Mutating a helical minibinder against an anti-anti-sigma factor

The binder covers a mostly helical surface on an anti-anti-sigma factor from Nocardioidaceae, where leucine, valine and alanine side chains lie among small polar residues and several arginines. All structures and outcomes here are computed, and no affinity measurement backs any statement about binding.

Target sequence, possibly one domain of the protein: MRTPAHVLLHDEAVVTLTEADVAEGTAELRWQLRDLVLSGVRRIVVDVAAIDRLPSTTLAALLSAHRACRARGGGVRIRNPNRATLDLLRHTGLHRVFAVEPAPAATDR

Starting binder: MSEKEKEKEGFSEEEKEKWVKIFKENFQLFLKQFAKDNPELRRAFYRAYDKIMEKLLSGDGDVDLEELYFELIEIMLKAAQ

Predicted starting complex, target first:
Amino acid sequence: MRTPAHVLLHDEAVVTLTEADVAEGTAELRWQLRDLVLSGVRRIVVDVAAIDRLPSTTLAALLSAHRACRARGGGVRIRNPNRATLDLLRHTGLHRVFAVEPAPAATDR
Amino acid sequence: MSEKEKEKEGFSEEEKEKWVKIFKENFQLFLKQFAKDNPELRRAFYRAYDKIMEKLLSGDGDVDLEELYFELIEIMLKAAQ
């Protein structure tokens, strides 16, 4: 009856960003994130291992998705941020908003 | 009579003061990160901050402080693009 590939048994999804996703603008990313939330996902893990520098527009899209998830008791988490991404999160205060995995090492300079 | 007092106590004066500090700290970070030597962007940030602070100070206990915080951040990120 249902196709297991289209039915989430858990309320979490993982989105892997590529440089192409970021370079193409945020329209497809915003659509993908909204579609996940509408399908019942409350926790979204965004894997940014492949991303050298996150643009502010990408962060805005992630925050919009975070707000939608928070309304349902969840949120957005950032997976595999590089040093530049961690610095950007700190310098914008977004480290208070997005949980990060793996947890950053304390005082890694 | 006491219903409104109980709902307003969900946002204590201490909690509101804590959030105002968070708003101010975040705003200062955005100014440093994006609006250095950019007077037009700095003006846009101040307009956004003033608008959000007006909602916070006039909104009573029904205001969702965390949502206002997210709204401020999102407005500033969009302006910075």

The binder has 81 residues and meets the target with its second and fourth helices. Each mutant is compared with the parent, meaning the best design so far.

The first mutant has methionine in place of Gln81, and the modelled interface deteriorates. Either side chain at the binder's tip rests against the target's Thr57, while binder Lys78 is no longer close to target Arg30. The contacts do not explain the setback, and glutamine stays.

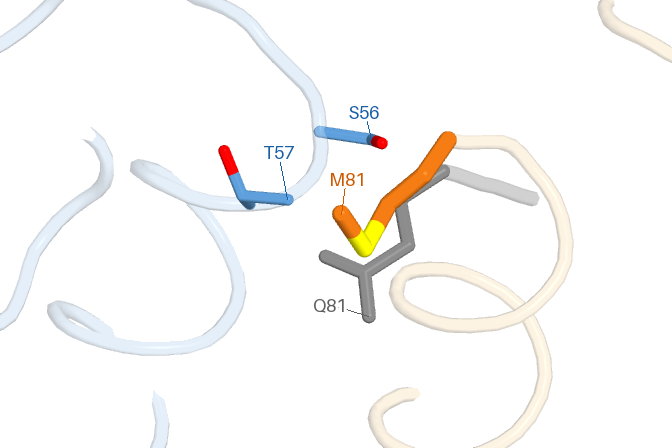
Methionine in place of Gln81 near target Ser56 and Thr57, with the old side chain gray, the new one orange and target residues blue. These views use one predicted model apiece and draw its polar contacts as dashes; the discussion ignores those that don't recur across predictions.

Histidine in place of Phe34, proline in place of Glu66, glutamine in place of Glu71 and glycine in place of Ala80 are together predicted to impair binding severely. The mutant has no reliable docked position. In the parent, Phe34 lies against the target's Ser56 and Thr92, and Glu66 forms a salt bridge with its Arg70. Proline and glycine may also weaken the fourth helix, but no single mutation can be blamed.

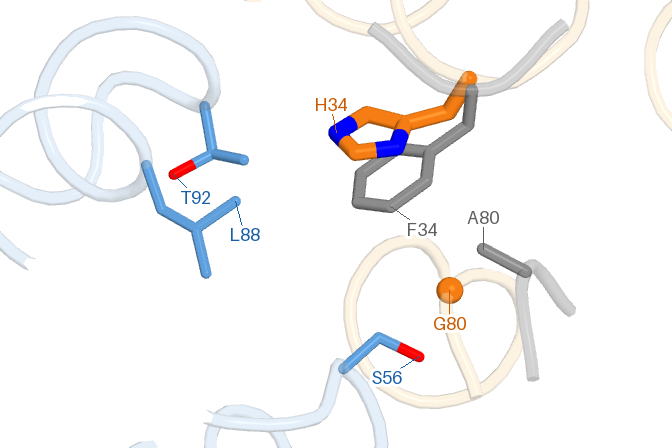
Histidine in place of Phe34 and glycine in place of Ala80, overlaid on the parent's pose near target Ser56, Leu88 and Thr92.

With glutamate in place of Lys78, the modelled interface improves. The lysine held a positive charge near the target's Arg30, whereas glutamate forms a salt bridge with that arginine and also touches target Ala60. Turning repulsion into attraction is the likely benefit. This mutant becomes the parent.

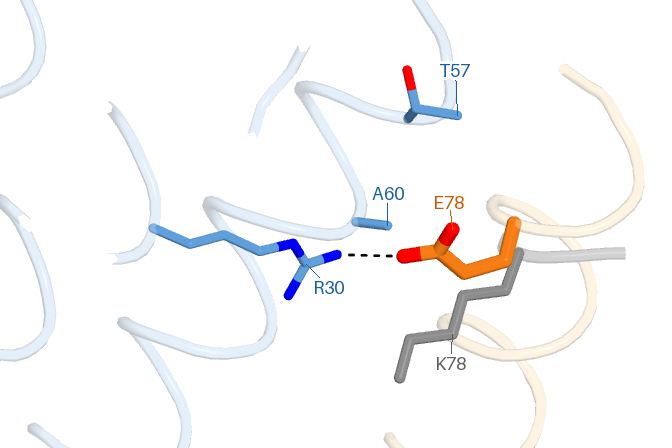
Glutamate in place of Lys78, with target Arg30, Thr57 and Ala60.

Serine in place of Phe30 is predicted to impair binding. The ring sat against the target's Thr92, but serine only grazes that residue and His91. Binder Ile22 and Tyr69 gain contacts elsewhere, and Glu74 loses touch with target Ser64. The gains apparently cannot make up for the missing ring, so Phe30 is kept.

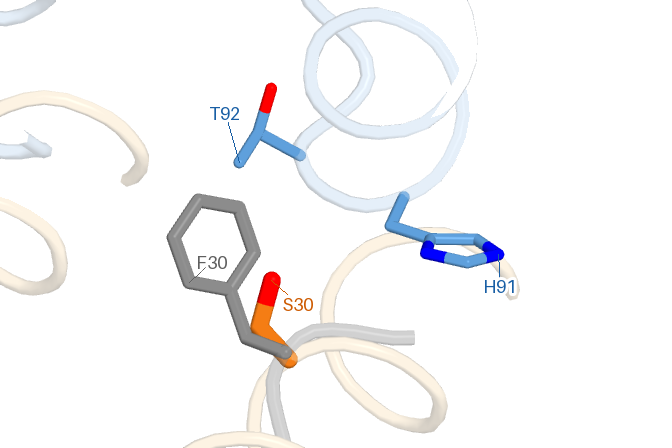
Serine in place of Phe30, with target His91 and Thr92.

The modelled interface also deteriorates with valine in place of Glu67. The binder's glutamate made a salt bridge with the target's Arg67, which the short, uncharged valine scarcely reaches. Losing the charge pair probably accounts for the result.

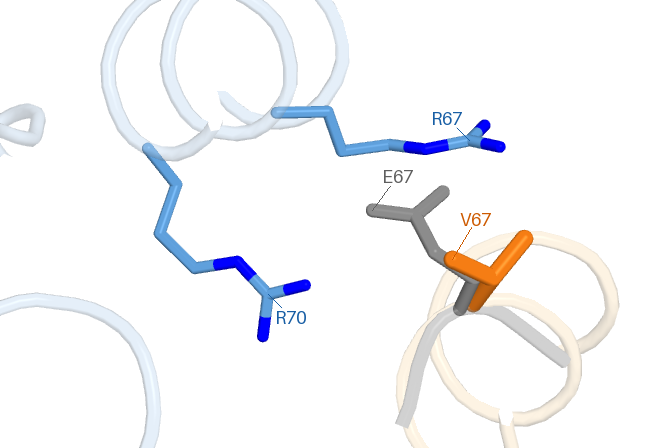
Valine in place of Glu67, with target Arg67 and Arg70.

Phenylalanine in place of Leu77 is predicted to impair binding greatly. The parent's leucine nestles against the target's Ser56, Leu59 and Ala60, and its backbone hydrogen-bonds to Ser56. The mutant cannot be placed with confidence, suggesting that a broad, flat ring is the wrong shape for this spot.

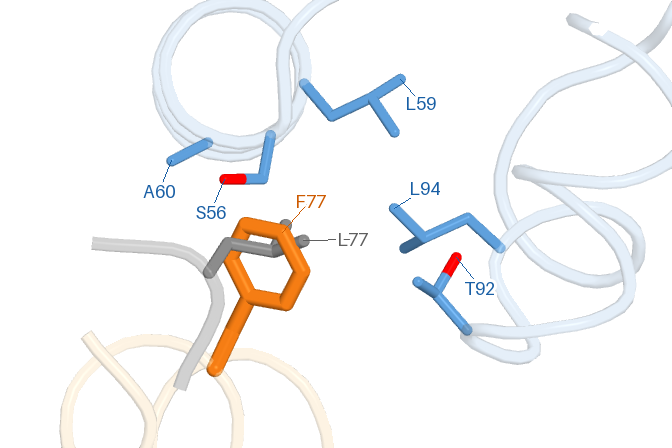
Phenylalanine in place of Leu77, with target Ser56, Leu59, Ala60, Thr92 and Leu94.

When tryptophan stands in place of Phe70, the modelled interface deteriorates sharply. Phenylalanine lay among the target's Leu63, His66, Arg67 and Val97. No dependable complex emerges with tryptophan, whose double ring may need more room than these neighbors allow.

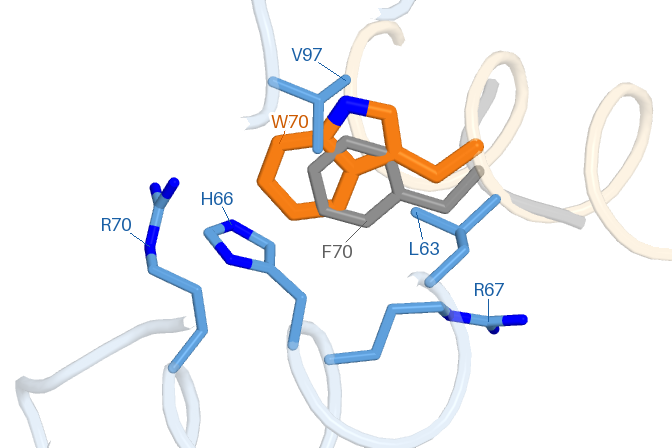
Tryptophan in place of Phe70, with target Leu63, His66, Arg67, Arg70 and Val97.

The next mutant combines aspartate in place of Glu71, tryptophan in place of Ile73, aspartate in place of Glu74 and tryptophan in place of Leu77, and is predicted to impair binding heavily. Its position on the target is uncertain. The parent's Ile73 contacts target Leu63 and Leu94, and its Glu74 pairs with target Arg67. Crowding from the tryptophans and the shorter reach of aspartate are both plausible causes, but they cannot be separated.

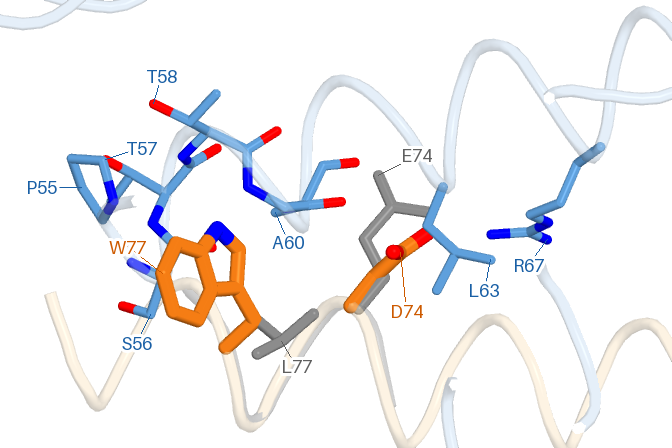
Tryptophan in place of Leu77 and aspartate in place of Glu74, overlaid on the parent's pose near target Ser56, Leu59, Ala60, Leu63 and Arg67.

Glycine in place of Leu77 makes the modelled interface deteriorate drastically. Again the binder has no convincing placement. Glycine removes the side chain that met the target's Ser56, Leu59 and Ala60, and it tends to loosen helices. Since phenylalanine also fares badly here, the site seems to need something close to leucine's size and shape.

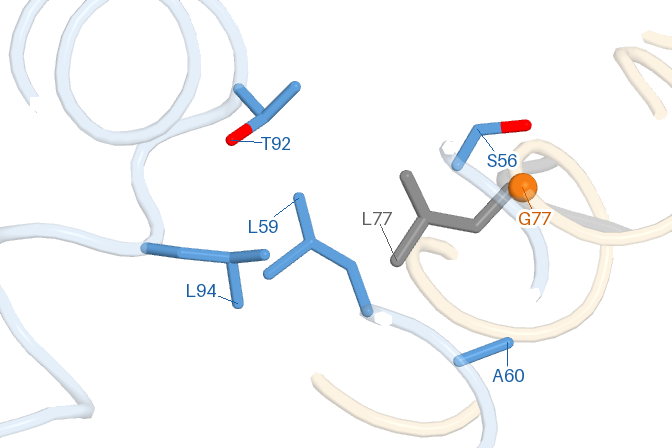
Glycine in place of Leu77, overlaid on the parent's pose near target Ser56, Leu59, Ala60, Thr92 and Leu94.

Tryptophan in place of both Tyr69 and Phe70, alanine in place of Glu74 and tyrosine in place of Glu78 are jointly predicted to impair binding by a wide margin. No trustworthy arrangement is found. The mutant gives up the acids that paired with the target's Arg67 and Arg30, and it includes Trp70, which was damaging alone. The share of each mutation remains unknown.

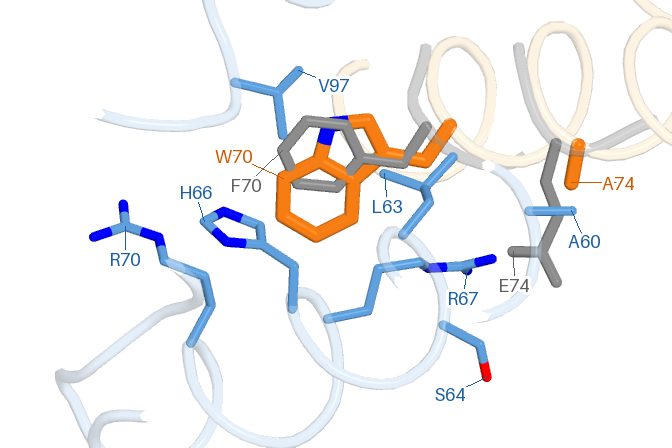
Tryptophan in place of Phe70 and alanine in place of Glu74, with target Leu63, Ser64, His66, Arg67 and Val97.

With tyrosine in place of Leu29, the modelled interface deteriorates markedly. Tyrosine keeps leucine's contact with the target's His91 and adds a hydrogen bond to it. Binder Tyr69 gains another, to the backbone of target Thr92, while binder Phe34 loses contact with that threonine. These shifts do not readily explain so large a decline, but they show that new hydrogen bonds are no guarantee of a better design.

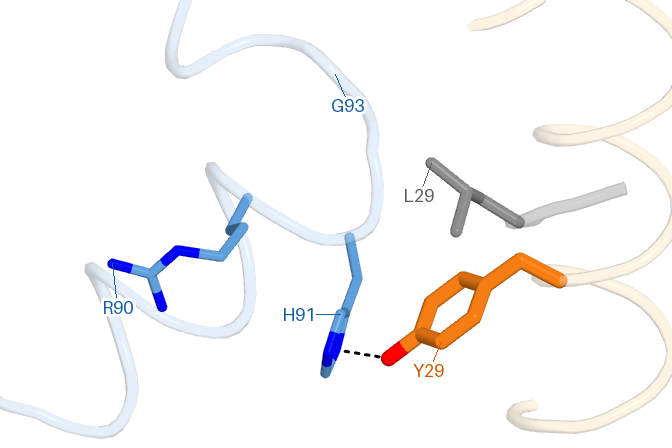
Tyrosine in place of Leu29, with target Arg90, His91 and Gly93.

Tyrosine in place of Glu67 is predicted to impair binding. The ring lies against the target's Arg67, but the salt bridge is gone. As both a small and a large neutral side chain fall short, the negative charge is probably what matters here.

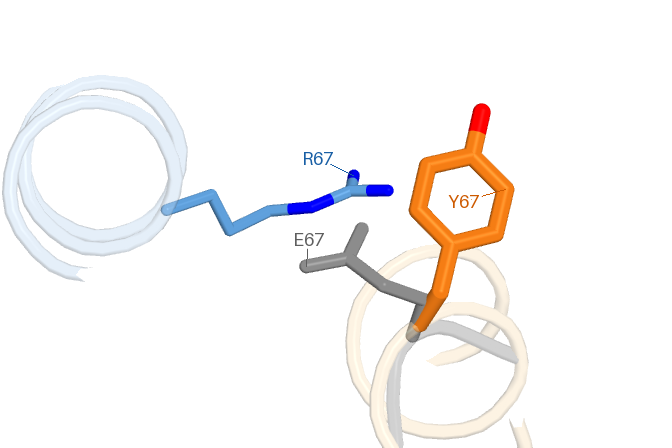
Tyrosine in place of Glu67, with target Arg67.

Aspartate in place of Glu78 leaves the modelled interface about as good as before. The shorter acid keeps the salt bridge to the target's Arg30 and drops the contact with Ala60. Charge therefore appears more important than length at this position. The parent retains glutamate.

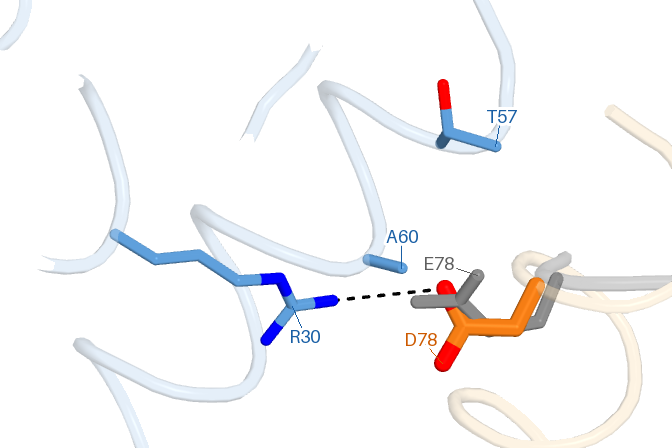
Aspartate in place of Glu78, with target Arg30, Thr57 and Ala60.

Leucine in place of Ile22 is predicted to improve binding. Isoleucine only brushed the target's Arg96, and leucine has no consistent target contact in this mutant. Further away, binder Glu74 gains a salt bridge to target Arg30. Any benefit seems indirect, perhaps because leucine suits a helix better than isoleucine does. This mutant is the new parent.

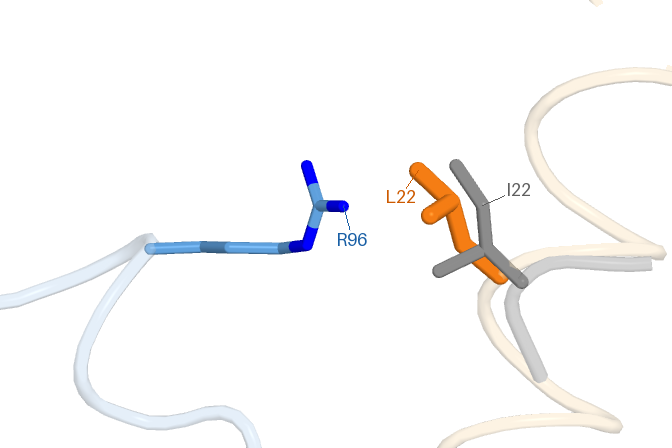
Leucine in place of Ile22, with target Arg96.

With proline in place of Glu13, tyrosine in place of Glu66, and leucine in place of both Phe70 and Ile73, the modelled interface improves. Position 13 stays clear of the target. Tyr66 rests against the target's Arg70, replacing a salt bridge. Leu70 keeps the contacts with target Leu63, Arg67 and Val97 but not His66, and Leu73 touches Leu63 and Leu94 more lightly than isoleucine did. The bridge from binder Glu74 to target Arg30 disappears. The contacts offer no clear reason for the gain, which belongs to the group as a whole. All four mutations pass into the parent.

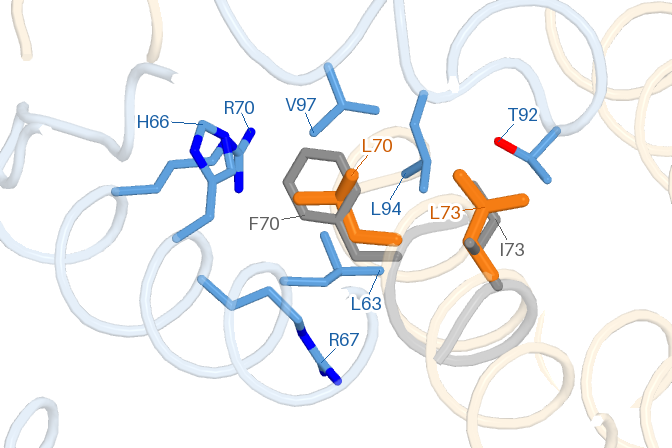
Leucine in place of Phe70 and of Ile73, with target Leu63, His66, Arg67, Thr92, Leu94 and Val97.

Glutamate in place of Leu29, tyrosine in place of Leu70, serine in place of Glu74 and phenylalanine in place of Leu77 are together predicted to impair binding severely. The docking becomes unreliable. The mutant replaces leucines that met the target's His91, Leu63 and Leu59, along with an acid that paired with its Arg67. Phe77 was very harmful alone and could be enough to explain this, though the others may contribute.

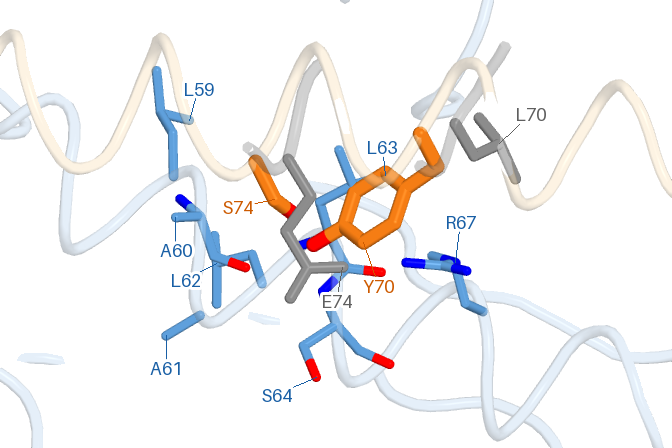
Tyrosine in place of Leu70 and serine in place of Glu74, overlaid on the parent's pose near target Ala60, Leu63, Ser64 and Arg67.

Given isoleucine in place of Phe30, leucine in place of Asp64, and phenylalanine in place of both Tyr69 and Leu73, the modelled interface deteriorates greatly. Ile30 still meets the target's Thr92, but Phe69 makes no lasting contact and Phe73 only skims target Leu63. The salt bridges from binder Asp64 to target Arg70 and from binder Glu67 to target Arg67 are both lost. Binder Glu74 gains links to target Arg30 and Ser64, apparently too little to compensate. The mutations' separate effects are unresolved.

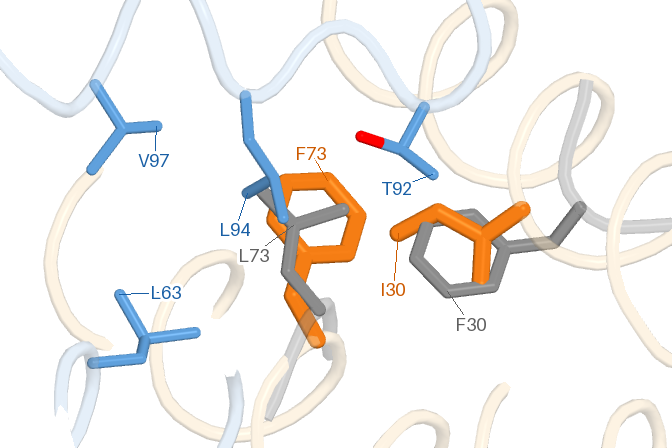
Phenylalanine in place of Leu73 and isoleucine in place of Phe30, with target Leu63, Thr92, Leu94 and Val97.

The best design overall is thus the last parent, carrying Pro13, Leu22, Tyr66, Leu70, Leu73 and Glu78. Its modelled interface is confidently placed and much improved over the start, and in this complex Leu22 does rest against the target's Arg96.

Final binder: MSEKEKEKEGFSPEEKEKWVKLFKENFQLFLKQFAKDNPELRRAFYRAYDKIMEKLLSGDGDVDLYELYLELLEIMLEAAQ

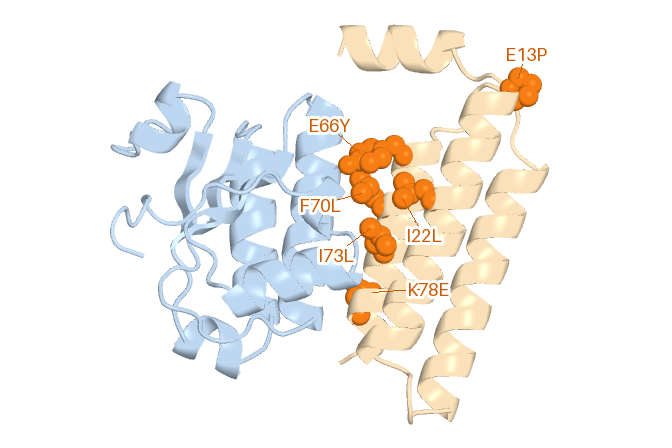
The final complex, with the target pale blue, the binder pale orange and side chains that differ from the start as orange spheres.

The predictions favor a binder that presents well-fitted hydrophobic side chains with acids beside them. On the fourth helix, they favor leucine at position 77, against the target's Ser56, Leu59 and Ala60, and leucine or phenylalanine at 70, against its Leu63 and Val97. On the second helix, they favor leucine at 22 and keeping Leu29 and Phe30 against the target's His91 and Thr92. Binder Phe34 also contacts Thr92, though it is never tested alone.

The target's arginines call for glutamate at binder position 67, facing Arg67, and either acid at 78, facing Arg30. Binder Asp64 and Glu74 supply further salt bridges, but their individual worth is untested. The predictions argue against lysine at 78, neutral replacements at 67, tryptophan at 70, phenylalanine or glycine at 77, tyrosine at 29 and serine at 30.